Q: The target is thioredoxin from Entomospira: MVKHLTKETFQAAIDEDKLTMVDFWAEWCGPCRMLGPVLDDIAKTMSDKVSVCKVNTDLEQELAMRYNISSIPCVIYFRKGEALRASLGFKPKENFVKEIDELLGK

The starting antibody Fv, with chains H: and L: each numbered sequentially, is: VH: QVQLVQSGSELKKPGASVRISCKASGYTSTDYTLNWVRQAPGQGLEWMGWINGYTGRPTYAQAFTGRFVFSLDTSVNTAYLQINSLEAGDTAVYYCARHDFDTTEPFAYWGQGTLVTVSS VL: QSALTQPPSASGSPGQSVTISCTGTSSDVVLIDLVSWYQQHPGSAPKLIIYEASNRASGVPDRFSGSKSGNTASLTVSGLQAEDEADYYCSSLDLSIGQVFGGGTKLTVL

Predicted starting complex, target first:
């Protein structure tokens, strides 16, 4: 359900026509672990609206550097390779649902 | 409460090195990242980069990829900024700063600043 | 590359309102959404006052407010007081460059 991206799979995921949200996280990050269940729920209940992905910043340092990830968790929304919005820190599901609906024009 | 306490001011000659400390108190596990910010006299704020407090990996802004070294001693909750081969243009106040990840407040905590003066 | 541009100065009389702008490029909507504002008195460290364009930081009086429109974020200080005389910086995360600060605005209370 939630897809874990690598340097090799990242570009294909963000190039999709479907809205893709990518969580940049790390194992040591407490708020990132709190966000995991929220993203799992979104991936399960909103699969028709958004693809949910994660990038482990310790394993994918080049990706973290490319997007200047200096604060985690950081969720970036992509469509057709373009970064559309970013959300920093832990947020409850309602915040992401609002952002998803806004980005989809609803 | 999280507090960041920096080492005292420094007067140095060109070509010397300096090491600034930034000690955290009121530590929590969510405060793993530390940023460094420079402010030359009468000038604005300039982000220098950050160090990951868990892995010890530094990330430097483009302008600071040479003579500037971030390091960390987690056993005493202290981060360090070392500046090598000091130049007159390095005269500035150097701040350490952290985000508050619980409230999402960026740069919510600042050290008091350390003035480094480089003169012949 | 995008940068944040602020006016170098602003002024107002006690009790009035003043607005300070922070402008990025029109293509960098993410930059403006994440703008934070810092107050700095002479000899002191910066203090966070606004984050995510419009949220007040903990303990900041409600006479400080932030807004955004297009590629511009704005800080408004209403009910201007003598202690509001300070330098004000906007800042944000630019996904292509990293953290950026505006050049600062010196606010004078007349």
């Amino acid at each position: 359900m939630v897809k874990h991206l690598t340097k090799e799979t990242f570009q294909a995921a963000i190039d999709e026509d479907k809205l893709t949200m990518v969580d940049f996280w790390a194992e040591w990050c407490g708020p990132c672990r709190m966000l995991g269940p929220v993203l799992d729920d979104i991936a399960k209940t909103m699969s028709d609206k958004v693809s949910v992905c994660k990038v482990n910043t310790d394993l994918e340092q080049e990706l973290a550097m490319r997007y200047n990830i200096s604060s985690i968790p950081c969720v970036i929304y992509f469509r057709k390779g373009e970064a559309l919005r970013a959300s920093l820190g832990f947020k409850p599901k309602e915040n992401f649902v609002k952002e998803i609906d806004e980005l989809l024009g609803k | 409460q999280v507090q960041l306490v920096q080492s005292g001011s420094e007067l140095k000659k060109p070509g010397a090195s300096v090491r600034i400390s930034c000690k955290a108190s009121g530590y929590t596990s969510t405060d793993y990242t530390l940023n460094w910010v420079r402010q030359a006299p009468g000038q604005g704020l300039e982000w220098m980069g950050w160090i990951n407090g868990y892995t010890g990996r530094p990330t430097y802004a483009q302008a600071f990829t040479g003579r500037f070294v971030f390091s960390l001693d987690t056993s005493v909750n202290t981060a360090y900024l070392q500046i090598n081969s000091l130049e007159a243009g390095d005269t500035a106040v150097y701040y350490c700063a952290r985000h508050d990840f619980d409230t999402t407040e960026p740069f919510a905590y600042w050290g008091q600043g350390t003035l480094v003066t480089v003169s012949s | 590359q995008s940068a944040l541009t602020q006016p170098p100065s602003a002024s107002g009389s006690p009790g009035q309102s003043v607005t300070i702008s922070c402008t990025g490029t029109s293509s960098d909507v993410v930059l403006i959404d994440l703008v934070s504002w810092y107050q700095q008195h002479p000899g002191s460290a910066p203090k966070l006052i606004i984050y995510e364009a419009s949220n007040r930081a903990s303990g900041v009086p409600d006479r400080f407010s932030g807004s955004k429109s297009g590629n511009t974020a704005s800080l408004t200080v209403s009910g201007l007081q003598a202690e509001d005389e300070a330098d004000y910086y906007c800042s944000s995360l630019d996904l292509s460059i990293g953290q950026v600060f505006g050049g600062g605005t010196k606010l004078t209370v007349l």

A: Every structure and effect discussed here is predicted, and none is measured.

Q: Can I order glycine in place of L:Asp94 without worrying about losing binding?

A: No, predicted binding drops sharply. Either residue only grazes target Asn68, but L:Val30 loses its contact with target Arg85. Glycine's flexibility may loosen CDR-L3 and disturb the neighbouring loop.

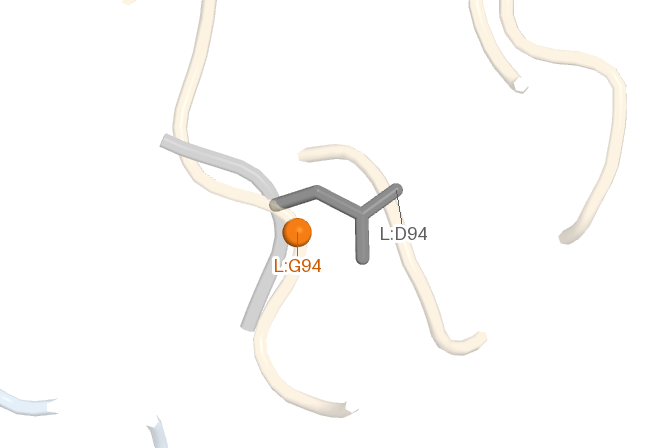
Glycine in place of L:Asp94, with the old side chain gray and the new orange; target residues, blue in close-ups, are too distant to appear here. Each close-up shows one of several predicted models, with close polar atoms joined by dashes; the text goes by what most predictions agree on, which may be fewer bonds.

Q: Do serine in place of L:Leu95 and tyrosine in place of L:Ser96 impair binding?

A: Yes, predicted binding is severely impaired. Both original CDR-L3 residues make backbone hydrogen bonds to target Asn68, and the leucine rests against target Ile76. The variant cannot be placed reliably. Losing that hydrophobic contact is a plausible cause, but neither substitution is tested alone.

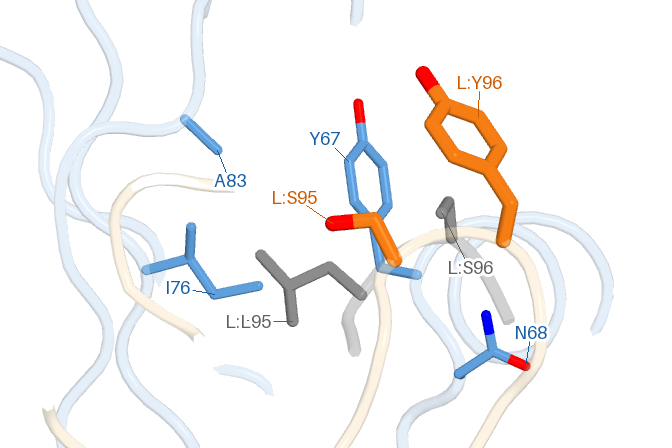
Serine in place of L:Leu95 and tyrosine in place of L:Ser96, overlaid on the earlier pose beside target Tyr67, Asn68, Ile76 and Ala83.

Q: Rate histidine in place of H:Phe101: helps, hurts, or neutral?

A: It hurts predicted binding. This CDR-H3 phenylalanine brushes target Pro31 and Ile72, whereas histidine holds no lasting contact. H:Thr33 gains contacts with target Ser70, but L:Ser96 loses its bond to target Asn68. A smaller, more polar ring seems less suited to this nonpolar patch.

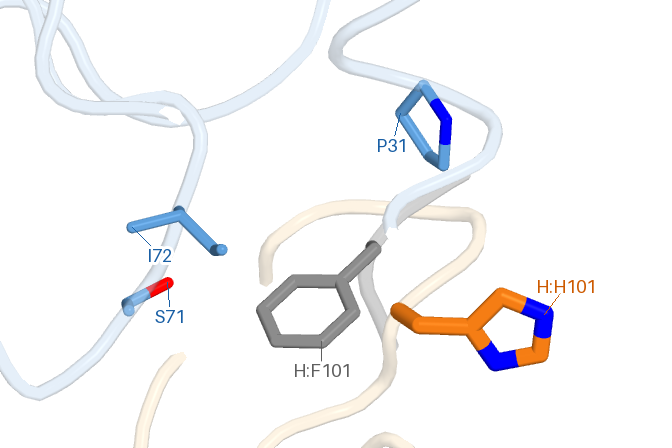
Histidine in place of H:Phe101, with target Pro31, Ser71 and Ile72.

Q: So if I introduce histidine in place of H:Tyr54 and valine in place of L:Ile97, does binding go down?

A: No, it is predicted to go up, and this becomes the baseline. In CDR-H2, histidine lies against target Trp28 as tyrosine did, while valine, like isoleucine, only skims target Asn68. H:Trp50 gains contact with target Ile69, which may help, though neither substitution can take the credit alone.

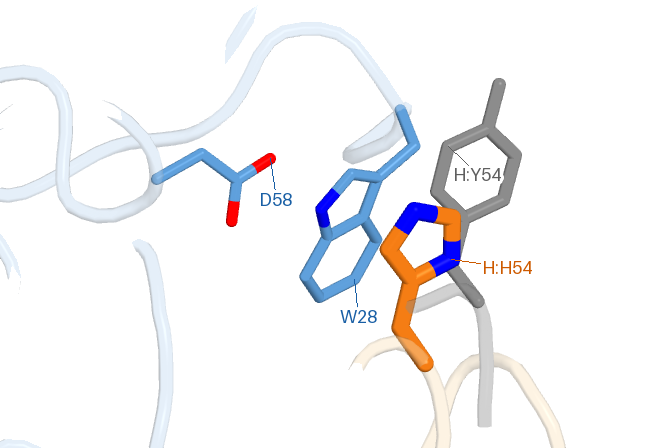
Histidine in place of H:Tyr54, with target Trp28 and Asp58.

Q: Assume lysine in place of H:Phe101. Is binding predicted to drop?

A: Yes, it is predicted to drop steeply. In the baseline, the ring sits against target Cys29 and Pro31; with lysine, no dependable binding arrangement emerges. A flexible, charged side chain is probably a poor match for that nonpolar surface.

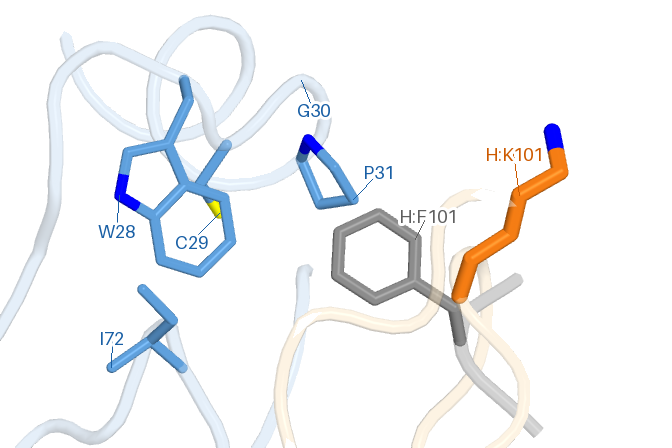
Lysine in place of H:Phe101, with target Trp28, Cys29, Pro31 and Ile72.

Q: Can I order proline in place of L:Val97 without risking binding?

A: No, binding is expected to fall a long way. Valine hardly reaches target Asn68, yet the proline variant has no trustworthy placement. So faint a contact explains little; proline may instead distort the CDR-L3 backbone, whose preceding residues bond to that asparagine.

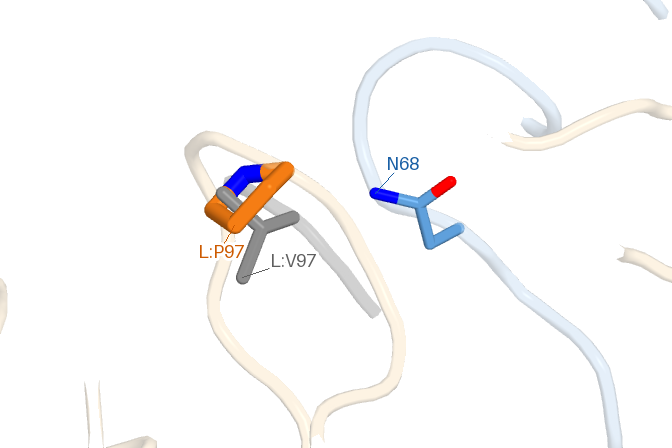
Proline in place of L:Val97, with target Asn68.

Q: Do proline in place of H:Arg57 and tyrosine in place of L:Leu95 impair binding?

A: Yes, modelled binding suffers badly. The arginine leans on target Gln61, and the leucine engages target Asn68 and Ile76. Where the variant sits is uncertain. Proline could strain CDR-H2, or tyrosine could crowd the leucine's site, and this round cannot separate the two.

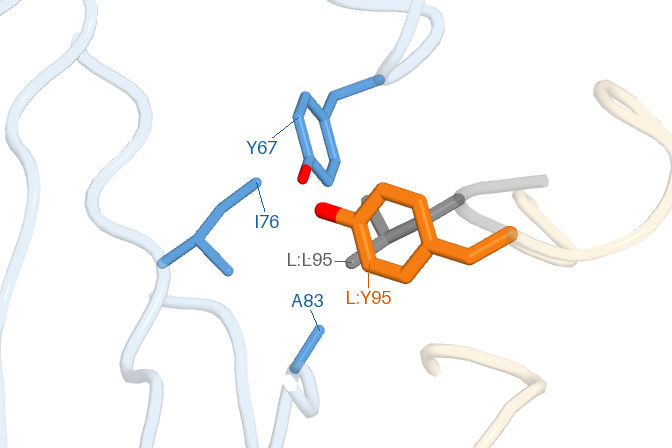
Tyrosine in place of L:Leu95, with target Tyr67, Ile76 and Ala83.

Q: Rate tryptophan in place of L:Gln99: helps, hurts, or neutral?

A: It helps predicted binding and joins the baseline. Glutamine has no stable target contact, while tryptophan reaches from CDR-L3 to hydrogen-bond with target Ser70. H:Thr55 and H:Phe101 also gain contact with target Trp28, and H:Phe101 with target Ile72. The large ring may fill spare space and help seat the heavy chain.

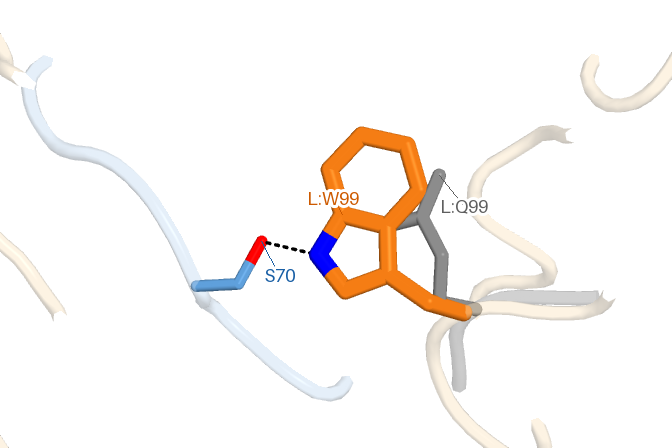
Tryptophan in place of L:Gln99, with target Ser70.

Q: If I introduce glutamate in place of L:Asp33 and leucine in place of L:Ser96, does binding go down?

A: Yes, computed binding drops. The CDR-L1 aspartate forms a salt bridge with target Arg85, which glutamate scarcely contacts despite having the same charge. Leucine trades the backbone bond to target Asn68 for contact with target Tyr67, and L:Val30 also leaves target Arg85. Either substitution could be responsible.

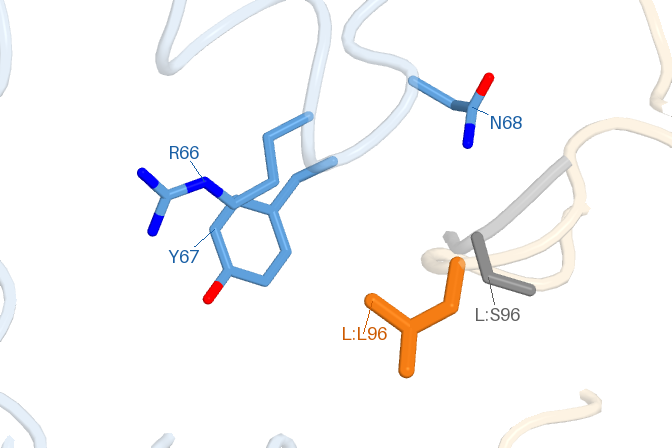
Leucine in place of L:Ser96, with target Arg66, Tyr67 and Asn68.

Q: Assume isoleucine in place of H:Asp31 and leucine in place of L:Val97. Is binding predicted to drop?

A: Yes, the predicted drop is large. The CDR-H1 aspartate touches target Trp28 and hydrogen-bonds to the backbone of target Gly30; isoleucine, with no polar side-chain group, does neither. Leucine stays marginal at target Asn68. Other heavy-chain contacts come and go, with H:Thr33 losing its bond to target Ser70. That suggests trouble in CDR-H1 without isolating it.

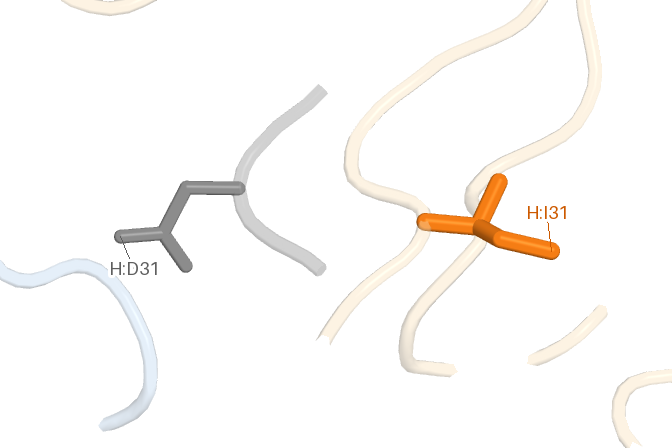
Isoleucine in place of H:Asp31, with the old binder overlaid on the new pose and no target residue near enough to draw.

Q: Can I order glutamate in place of H:Asp31 and proline in place of L:Val29 without losing binding?

A: Yes, binding is predicted to improve, and both enter the baseline. Glutamate keeps the contacts with target Trp28 and Gly30 and adds target Cys29, plausibly through its extra length. Proline just reaches target Leu84, where valine had no steady partner. L:Leu34 gains target Ala86, although L:Trp99 loses its hydrogen bond to target Ser70. The gain belongs to the pair.

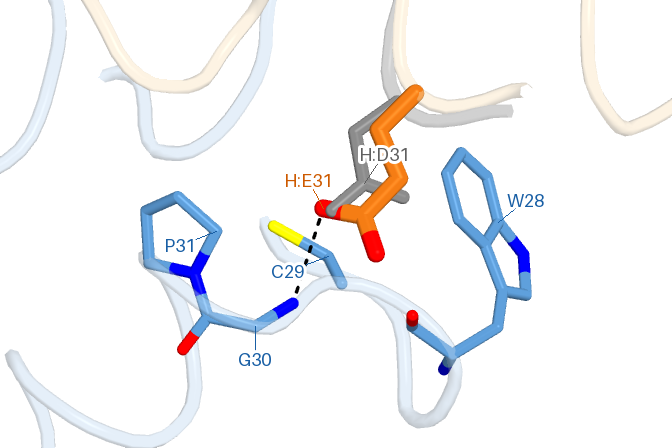
Glutamate in place of H:Asp31, with target Trp28, Cys29, Gly30 and Pro31.

Q: Do aspartate in place of H:Phe101 and valine in place of L:Leu34 impair binding?

A: Yes, predicted binding is greatly impaired. Phenylalanine nestles among target Trp28, Ser71 and Ile72, while aspartate merely grazes target Pro31. The shorter valine keeps target Leu88 but loses target Ala86. Both substitutions remove hydrophobic contact, which probably contributes to the decline.

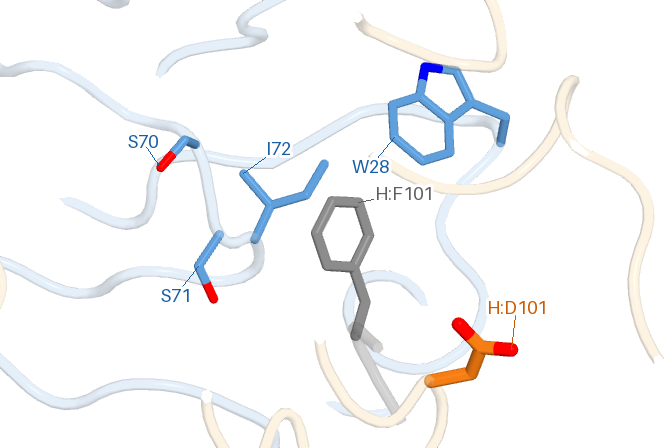
Aspartate in place of H:Phe101, with target Trp28, Ser70, Ser71 and Ile72.

Q: Rate phenylalanine in place of L:Leu34 with tyrosine in place of L:Leu93: helps, hurts, or neutral?

A: It hurts predicted binding a great deal. L:Leu93 only brushes target Asn68 and Ser70, whereas tyrosine bonds to the backbone of target Tyr67 and Asn68. But phenylalanine loses target Ala86, the binder shifts, and H:Glu31 and H:Thr33 lose their bonds to the target backbone. The added bulk may win local contacts by displacing others.

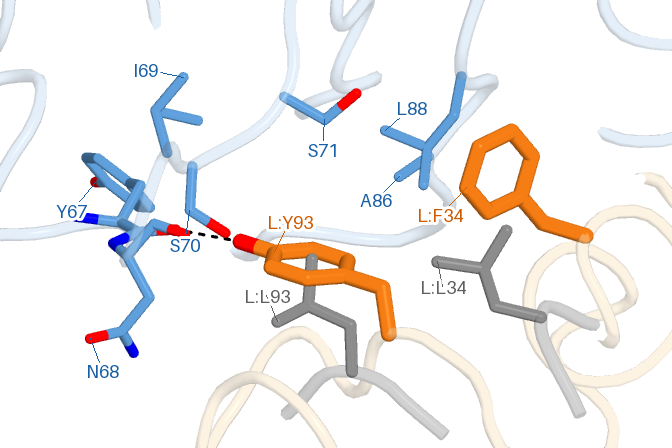
Tyrosine in place of L:Leu93 and phenylalanine in place of L:Leu34, with target Tyr67, Asn68, Ser70, Ala86 and Leu88.

Q: So if I introduce threonine in place of H:Arg57 and valine in place of L:Leu34, does binding go down?

A: Yes, it drops in the prediction. Arginine forms a salt bridge with target Asp58 and lies along target Gln61; short, neutral threonine holds neither. Valine again keeps target Leu88 without target Ala86. Lost reach at either position could account for the result.

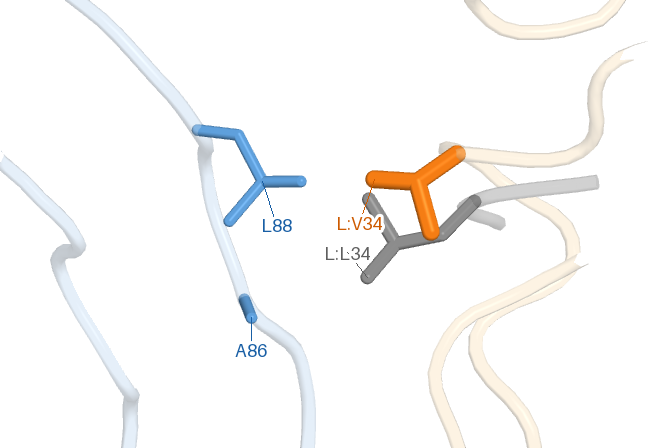
Valine in place of L:Leu34, with target Ala86 and Leu88.

Q: Assume asparagine in place of H:Thr33 and glutamate in place of H:Asp102. Is binding predicted to drop?

A: Yes, it is predicted to fall sharply. Asparagine preserves the bond to the backbone of target Ser70, and glutamate gives up only a faint touch on target Pro31. However, H:Glu31 loses target Trp28, Cys29 and Gly30, so the damage may be indirect, outweighing new contacts from H:Phe101 and L:Trp99.

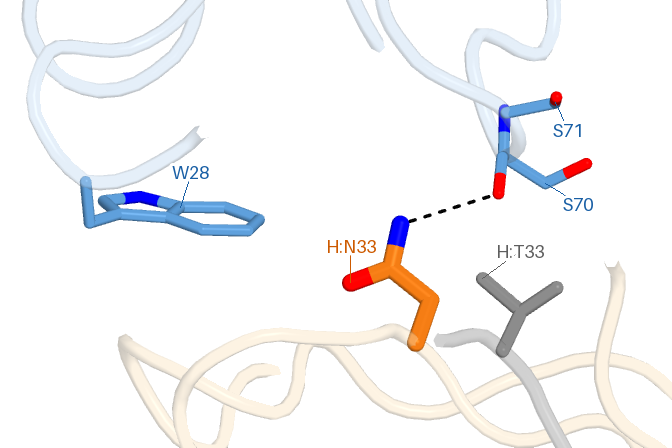
Asparagine in place of H:Thr33, with target Trp28, Ser70 and Ser71.

Q: Can I order phenylalanine in place of H:Trp50 and asparagine in place of L:Asp33 without worrying about binding?

A: Yes, predicted binding holds about steady, though the baseline is unchanged. The smaller ring keeps target Ile69 and Ser70 but loses target Asn68. Asparagine forfeits the salt bridge, yet still touches target Arg85 and bonds to the backbone of target Ala86. Gains and losses appear to balance.

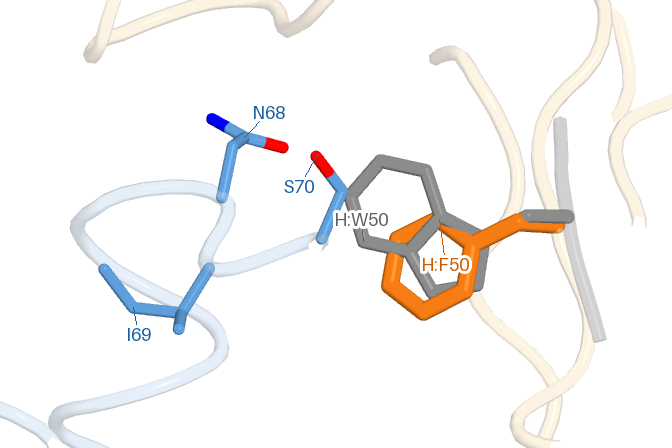
Phenylalanine in place of H:Trp50, with target Asn68, Ile69 and Ser70.

Q: Does threonine in place of L:Asp33 impair binding?

A: Yes, computed binding is much weaker. The salt bridge to target Arg85 disappears and, unlike asparagine, threonine offers no lasting contact in return. H:Glu31 also loses its hold around target Trp28. Contact at this CDR-L1 position may matter more than charge alone.

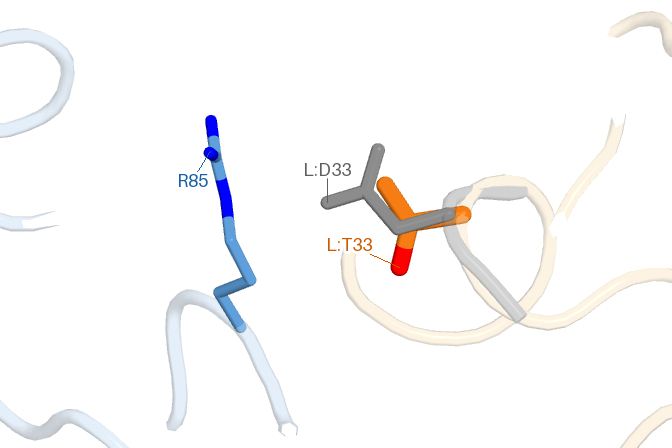
Threonine in place of L:Asp33, with target Arg85.

Q: Rate tryptophan in place of L:Pro29 with methionine in place of L:Leu95: helps, hurts, or neutral?

A: It hurts predicted binding severely. Proline only skims target Leu84, while tryptophan meets target Tyr67 and Ala83. Methionine retains leucine's contacts with target Asn68 and Ile76. Meanwhile, L:Val30 loses target Leu84 and Arg85, and H:Trp50 loses target Asn68. Crowding is possible, but the contacts do not clearly explain so large a drop.

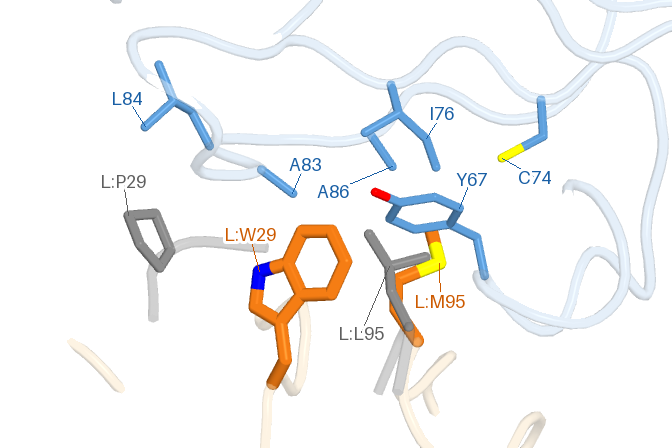
Methionine in place of L:Leu95 and tryptophan in place of L:Pro29, with target Tyr67, Ile76, Ala83 and Leu84.

Q: Which design comes out best overall?

A: The best in these predictions is: VH: QVQLVQSGSELKKPGASVRISCKASGYTSTEYTLNWVRQAPGQGLEWMGWINGHTGRPTYAQAFTGRFVFSLDTSVNTAYLQINSLEAGDTAVYYCARHDFDTTEPFAYWGQGTLVTVSS VL: QSALTQPPSASGSPGQSVTISCTGTSSDPVLIDLVSWYQQHPGSAPKLIIYEASNRASGVPDRFSGSKSGNTASLTVSGLQAEDEADYYCSSLDLSVGWVFGGGTKLTVL

It carries glutamate in place of H:Asp31, histidine in place of H:Tyr54, proline in place of L:Val29, valine in place of L:Ile97 and tryptophan in place of L:Gln99. Its predicted binding is far better than the starting design's, and its interface is modelled with confidence.

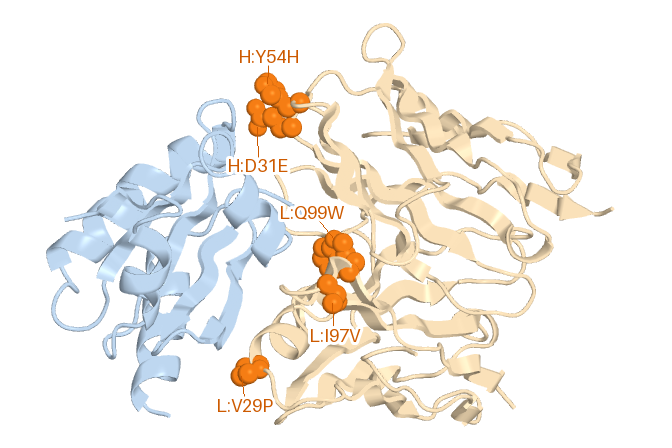
The whole final complex, with the target pale blue, the binder pale orange and side chains that differ from the start as orange spheres.

Q: What does this target want from a binder?

A: Around target Trp28 and Ile72, the predictions favor a nonpolar ring at H:Phe101, where histidine and lysine each fare worse. Alongside it, H:His54 lies against target Trp28, and H:Glu31 supplies a polar group that reaches the backbone of target Gly30.

Along target Asn68 to Ser70, they favor large aromatics at L:Trp99 and H:Trp50, though phenylalanine appears tolerable at the latter. Hydrogen bonds come from H:Thr33, L:Leu95 and L:Ser96. Leucine suits the hydrophobic strand surface, with L:Leu95 on target Ile76 and L:Leu34 spanning target Ala86 and Leu88.

Salt bridges join H:Arg57 to target Asp58, L:Asp33 to target Arg85 and the unvaried L:Glu52 to target Lys91. Asparagine appears able to stand in for L:Asp33, but threonine does not.

The predictions disfavor charge at H:Phe101, glycine at L:Asp94 and proline at L:Val97. Bulky aromatics at L:Pro29, L:Leu34, L:Leu93, L:Leu95 and L:Ser96 also fare poorly, though only paired substitutions test them. Overall, they favor added contact that leaves the existing contacts of both chains largely in place.